Student: The target is a bacterial ArsR family transcriptional regulator: MELLTAAEILAAIGHETRLAIFRLLVETGPDGLYASAIGERLGIAPATLSFHLSHLSRVGLIDGQRESRFIRYAANFSTMDGLLAFLTSNCCQGKSCLPSRDGTDQGSERCCQAHKES

The starting minibinder is: GSKKKLTKEELEEKLKDFDETIRRQFIDALEIQGADSMSKEEFKEILEENTDFFTEKELKALKKKLGF

This is the structural model for those sequences.
Amino acid sequence: MELLTAAEILAAIGHETRLAIFRLLVETGPDGLYASAIGERLGIAPATLSFHLSHLSRVGLIDGQRESRFIRYAANFSTMDGLLAFLTSNCCQGKSCLPSRDGTDQGSERCCQAHKES
Amino acid sequence: GSKKKLTKEELEEKLKDFDETIRRQFIDALEIQGADSMSKEEFKEILEENTDFFTEKELKALKKKLGF
Repeated sequence: MELLTAAEILAAIGHETRLAIFRLLVETGPDGLYASAIGERLGIAPATLSFHLSHLSRVGLIDGQRESRFIRYAANFSTMDGLLAFLTSNCCQGKSCLPSRDGTDQGSERCCQAHKES
Repeated sequence: GSKKKLTKEELEEKLKDFDETIRRQFIDALEIQGADSMSKEEFKEILEENTDFFTEKELKALKKKLGF
């Protein structure tokens, strides 16, 4: 992941409303939600919501699937994983600073943390 | 009558001198809505809710260009 790409992703979620949208889709899971449902759940006006969804989609944090005249959105976990990997790469002599999301990286020691039981 | 909305084509023309990211963002928002046009009220809301997306210079220019 390039530095510019990571900066664009961070800027996209550095907004309270876009962060709320992303978290809602994360909590919803892979089935996702229609844009109208997102707006109803979060109280966001349609034009403003569409602008936020466009932004999140352009940076790859969400994916839209067109279903006839509607678009269903779901969170893109690969993008978030890539961002987290970028932010923690080469940290403290190459150790990971964050636990694995999928749990396949059991026993990884957290870099830069005060020593406690692992 | 007179339109108080900008069509997709009118948006493209008015935003042609802006960064492609800004132009594409507005156009994509219309497509997500399934809309062919955007009202001045909608532009105002977008700019007010997305001040972080624009520089101060871009925000002033967008307001001028879009007829605020």

All structures and binding effects discussed here are computed, not measured.

Binder Q25, on helix 2, touches target F51, S54, H55 and R58. What would you expect from Q25N?

Tutor: Expect stronger binding, probably. N25 hydrogen-bonds to target S54, R58 and the F51 backbone, as glutamine does, and adds a bond to the H55 backbone. The shorter amide seems to fit better, and this candidate becomes the current lead.

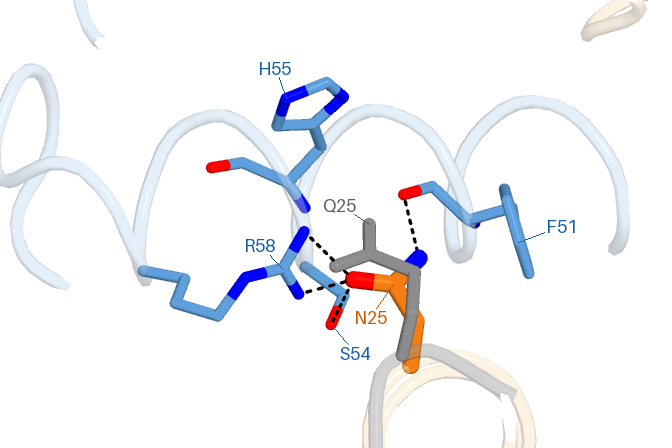
Q25N, with the old side chain gray, the new one orange, and target F51, S54, H55 and R58 blue. Here and below, any dashes link polar atoms that lie close in one sampled model; some don't hold up in repeat predictions, and the text doesn't count them.

Student: Binder R24 rests against target R58. Would R24E be worth keeping?

Tutor: Not especially; predicted binding barely changes, so R24 stays. E24 forms a salt bridge with target R58 and hydrogen bonds appear elsewhere, but binder N25 loses contacts, perhaps cancelling the gain.

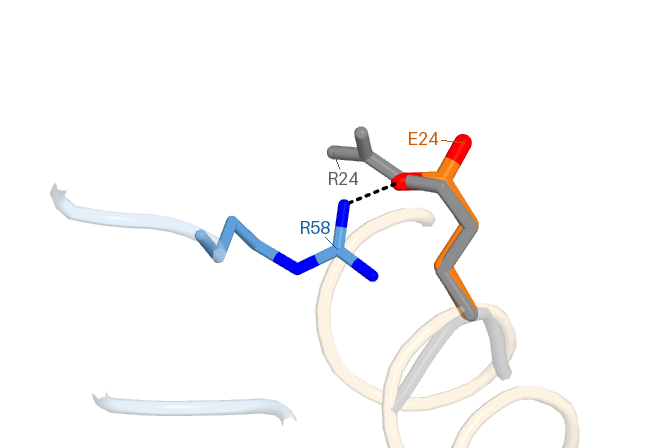
R24E beside target R58.

Student: Binder I32 nestles among target S50, L53, S54, I71 and Y73. If we make I32Y, do we lose predicted affinity?

Tutor: Yes, it falls sharply in the prediction. No reliable binding arrangement emerges; tyrosine may be too bulky for this hollow.

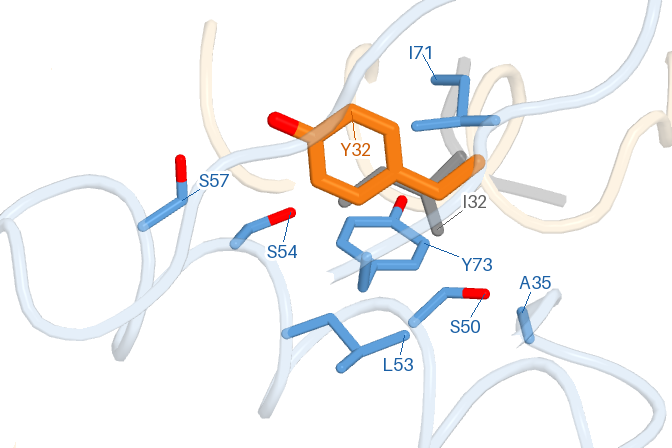
I32Y among target S50, L53, S54, I71 and Y73.

Student: Binder N25 bonds to target F51, S54, H55 and R58, while binder E31 grazes target R66 and I71. Should N25F with E31T bind more tightly or more loosely than the current lead?

Tutor: Far more loosely, by prediction. The complex is uncertain. Phenylalanine cannot make the amide's hydrogen bonds, though either swap could be responsible.

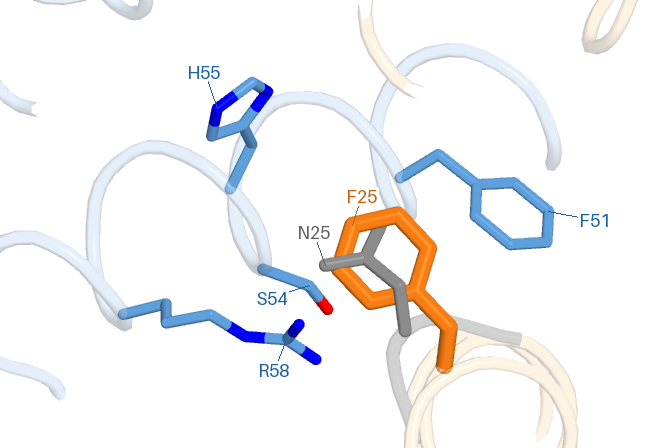
N25F with target F51, S54, H55 and R58.

Student: Binder N50, on helix 3, hydrogen-bonds to target R18 and H52 and touches F51. Does N50S improve complementarity?

Tutor: No, modelled binding is about unchanged, and the current lead stands. Serine keeps the contact with target F51 but loses the hydrogen bonds, suggesting they contribute little overall.

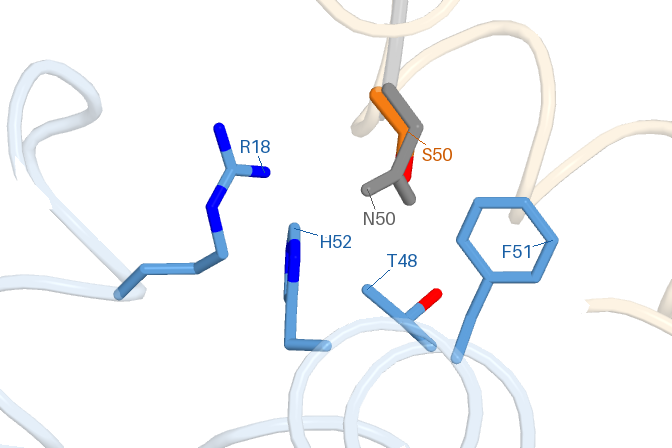
N50S near target R18, T48, F51 and H52.

Student: Binder E42, also on helix 3, lies against target A47. What would you expect from E42V?

Tutor: Expect much weaker binding. This candidate cannot be placed on the target with confidence. Valine suits helices poorly and removes a charge, and either might matter.

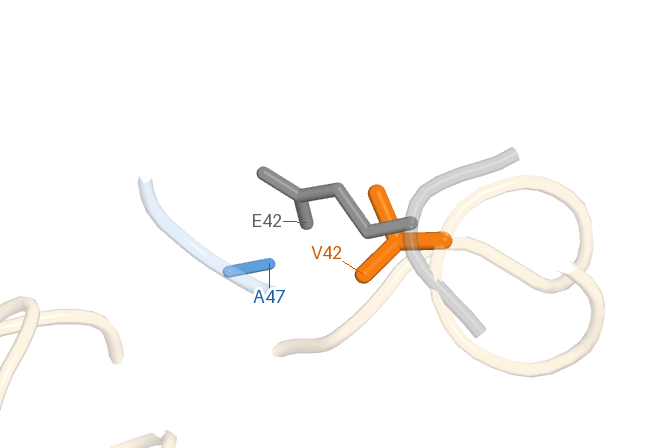
E42V beside target A47.

Student: Binder A29, on helix 2, sits against target S50 and F51. Would A29R be worth adopting?

Tutor: No, predicted binding declines steeply. There is no trustworthy pose, probably because arginine cannot fit where alanine's methyl group sits.

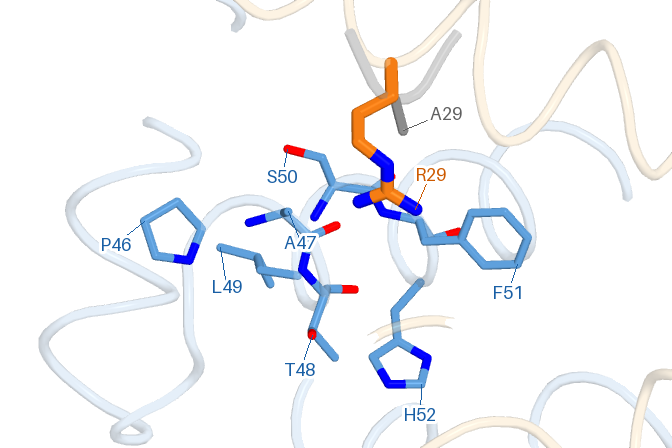
A29R laid onto the earlier design's pose, with target residues P46 through H52.

Student: Back at binder E42, next to target A47, does E42R cost predicted affinity?

Tutor: Yes, computed affinity falls a long way. The binder's placement is again doubtful. Arginine favors helices, so losing the acidic group looks like a better shared explanation than helix strain.

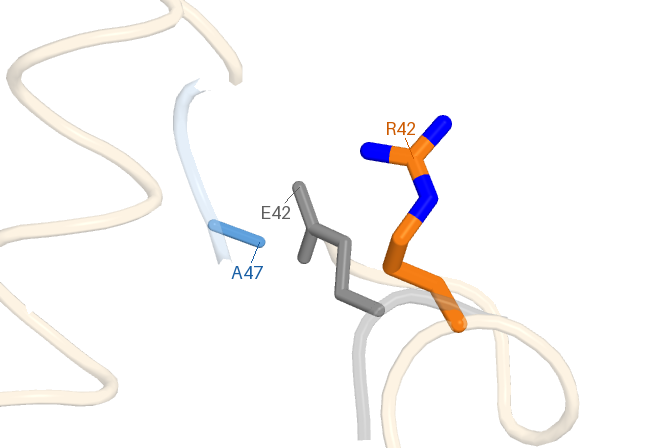
E42R beside target A47.

Student: Binder N25 bonds to target F51, S54, H55 and R58, and binder F53, on helix 3, covers target F51 and H55. Should N25Q with F53S bind more tightly or more loosely?

Tutor: Much more loosely, the prediction says. Q25 retains only target F51, S53 just brushes target R18, and binder I32 loses target I71. Undoing the earlier gain and removing an aromatic ring may both contribute.

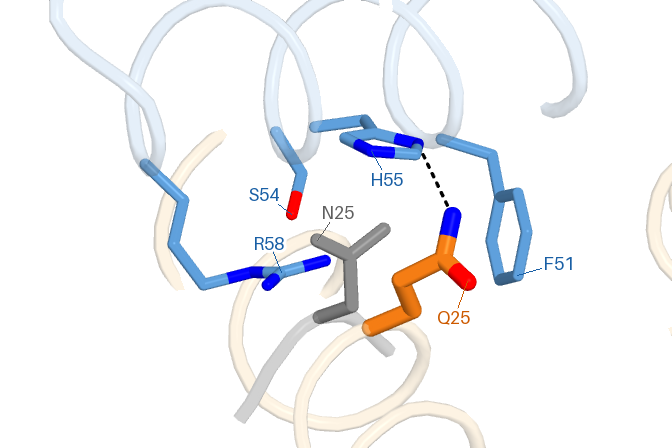
N25Q with target F51, S54, H55 and R58.

Student: Binder E49, on helix 3, touches target T48 and bonds through its backbone to target H15. Does E49R improve the fit?

Tutor: No, modelled binding worsens greatly. Those contacts survive, though binder N25 loses its bond to the target F51 backbone. Local contacts don't explain the drop; positive charge may be unwelcome on this arginine-bearing target surface.

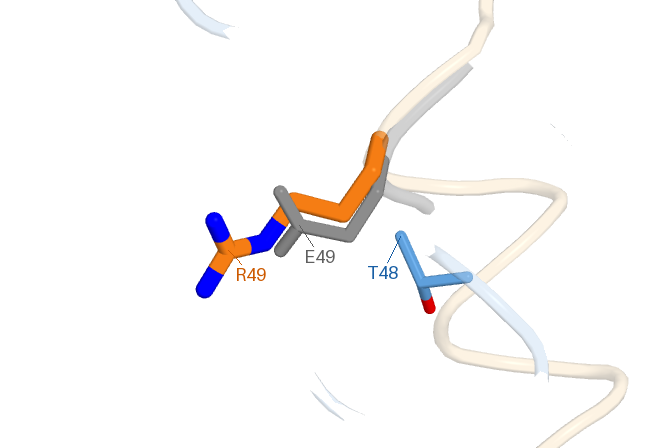
E49R beside target T48.

Student: What would you expect from E42M, at the binder's contact with target A47?

Tutor: Much weaker binding is expected. No convincing complex emerges. Methionine is roughly as long as glutamate, which again points to the carboxylate, although touching an alanine doesn't explain that need.

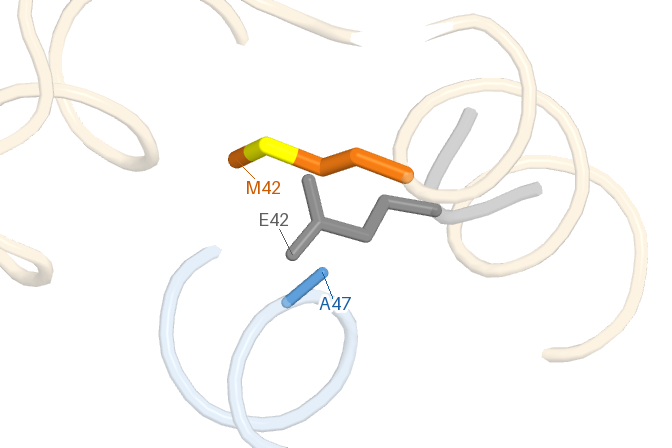
E42M beside target A47.

Student: Binder Q33, on helix 2, meets target P46, A47 and S50 in the current lead. Would Q33N be worth keeping?

Tutor: No, predicted binding declines. N33 touches target P46 and hydrogen-bonds to target S50 but no longer reaches A47, while binder I32 loses target I71. The new bond apparently cannot repay the lost packing.

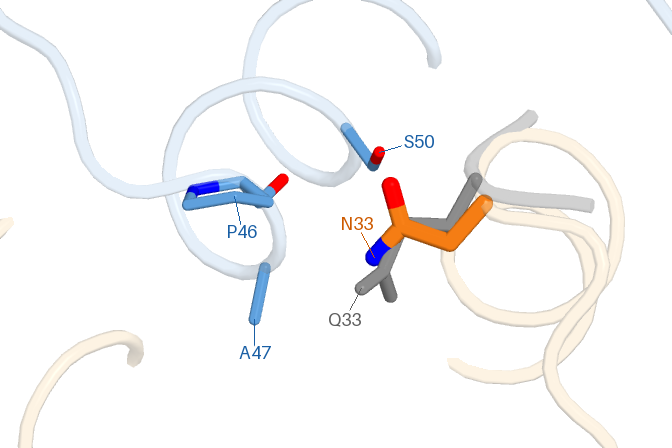
Q33N with target P46, A47 and S50.

Student: Binder F43, on helix 3, has no lasting target contact, while binder N50 engages target R18, H52 and F51. If we make F43L and N50S together, do we lose predicted affinity?

Tutor: No, we are predicted to gain it, and both swaps join Q25N in the current lead. L43 has no consistent contact either, binder S50 keeps only target F51, and binder I32 loses target I71, so contacts don't explain the gain. Since N50S alone is neutral, F43L seems to help, alone or with the serine, perhaps by adjusting the binder's internal packing.

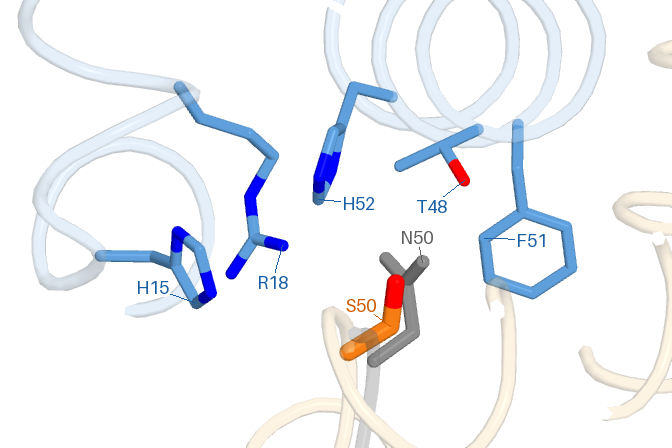
N50S near target H15, R18, T48, F51 and H52.

Student: Binder I46, on helix 3, presses against target A47 and F51. Should the I46V candidate bind more tightly or more loosely than the current lead?

Tutor: Far more loosely, as modelled. Valine still reaches both, but binder E49 loses its backbone bond to target H15. Removing even one carbon may loosen the packing and shift the helix.

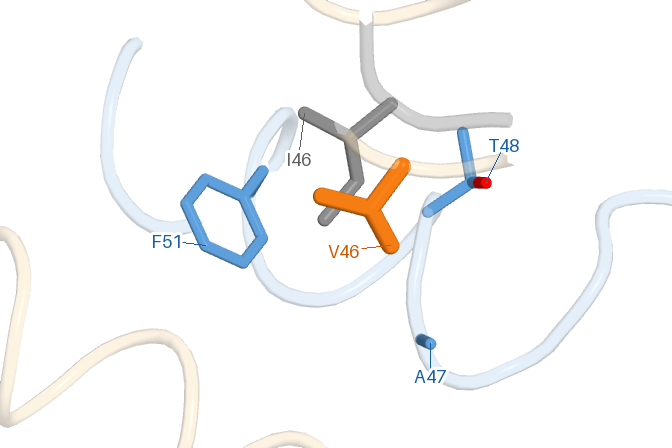
I46V with target A47, T48 and F51.

Student: Binder A29 touches target S50 and F51, and binder I46 touches target A47 and F51. Does A29V with I46F improve complementarity?

Tutor: No, predicted binding worsens severely. The binder finds no dependable position. Both swaps add bulk around target F51, so crowding is plausible, but neither can be singled out.

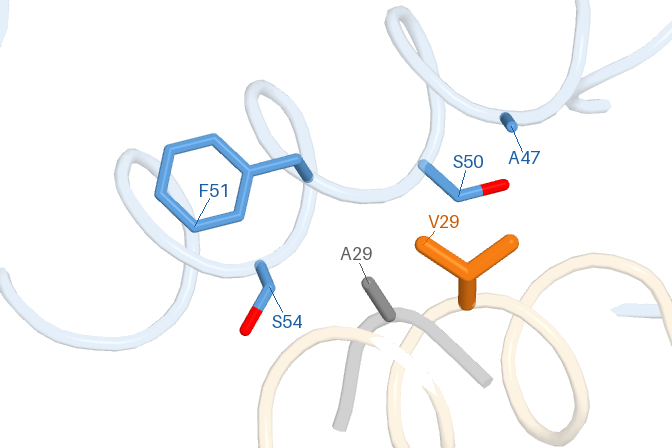
A29V with target A47, S50, F51 and S54.

Student: Binder E42 still rests on target A47. What would you expect from E42V now that the current lead carries F43L and N50S?

Tutor: Expect much weaker binding again. This time valine is seen touching target A47, while binder D28 loses a salt bridge with target R58. Preserving the local contact appears insufficient to replace glutamate.

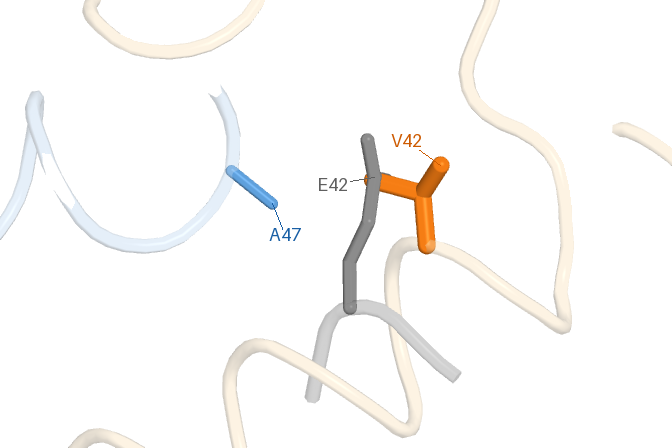
E42V next to target A47.

Student: Binder Q33 now touches only target A47. Would Q33L be worth keeping?

Tutor: Yes, predicted binding improves greatly, making this the current lead. L33 lies against target P46 and A47, and its backbone hydrogen-bonds to target S50. Proline and alanine offer a nonpolar patch, which probably suits leucine better than either glutamine or asparagine.

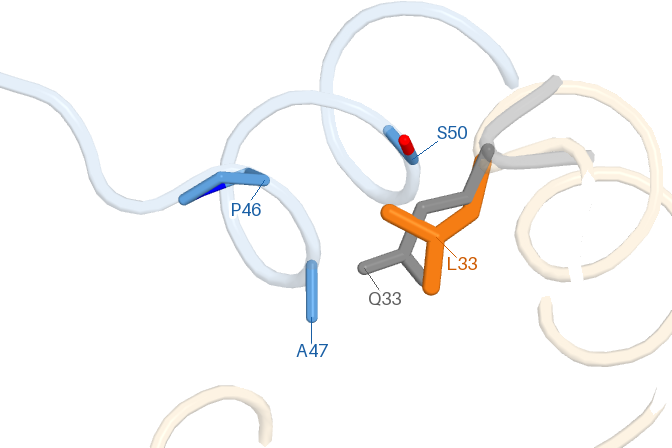
Q33L with target P46, A47 and S50.

Student: Which candidate is best overall?

Tutor: The one carrying Q25N, Q33L, F43L and N50S, predicted to bind far better than the start, with a confidently modelled interface: GSKKKLTKEELEEKLKDFDETIRRNFIDALEILGADSMSKEELKEILEESTDFFTEKELKALKKKLGF

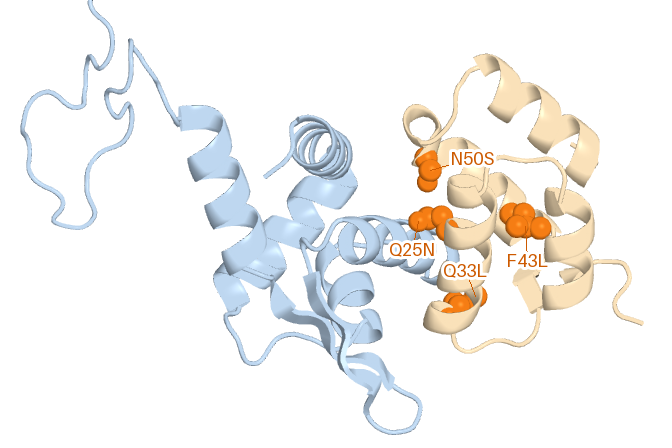
The final complex, with the target pale blue, the binder pale orange, and side chains that differ from the start as orange spheres.

Student: So what does this target want from a binder?

Tutor: The predictions favor a snug, mostly nonpolar cradle around target F51, built from binder F26, A29, I46, F53 and F54. Beside it, they favor isoleucine at binder position 32 against target L53, leucine at 33 over target P46 and A47, and the short amide of N25 for hydrogen bonding. Leucine at binder position 43 works well with serine at 50.

Acidic binder residues complete the interface: E31 pairs with target R66, D52 pairs with target R18, and E45 bonds to target T48. Glutamate is also preferred at binder positions 42 and 49, for less obvious reasons.

In the binder, the predictions argue against bulky replacements at 29 or 32, shortening 33 to asparagine or 46 to valine, replacing E42, and reversing the charge at 49. They also suggest that an added salt bridge or hydrogen bond may not help when it costs neighboring contacts.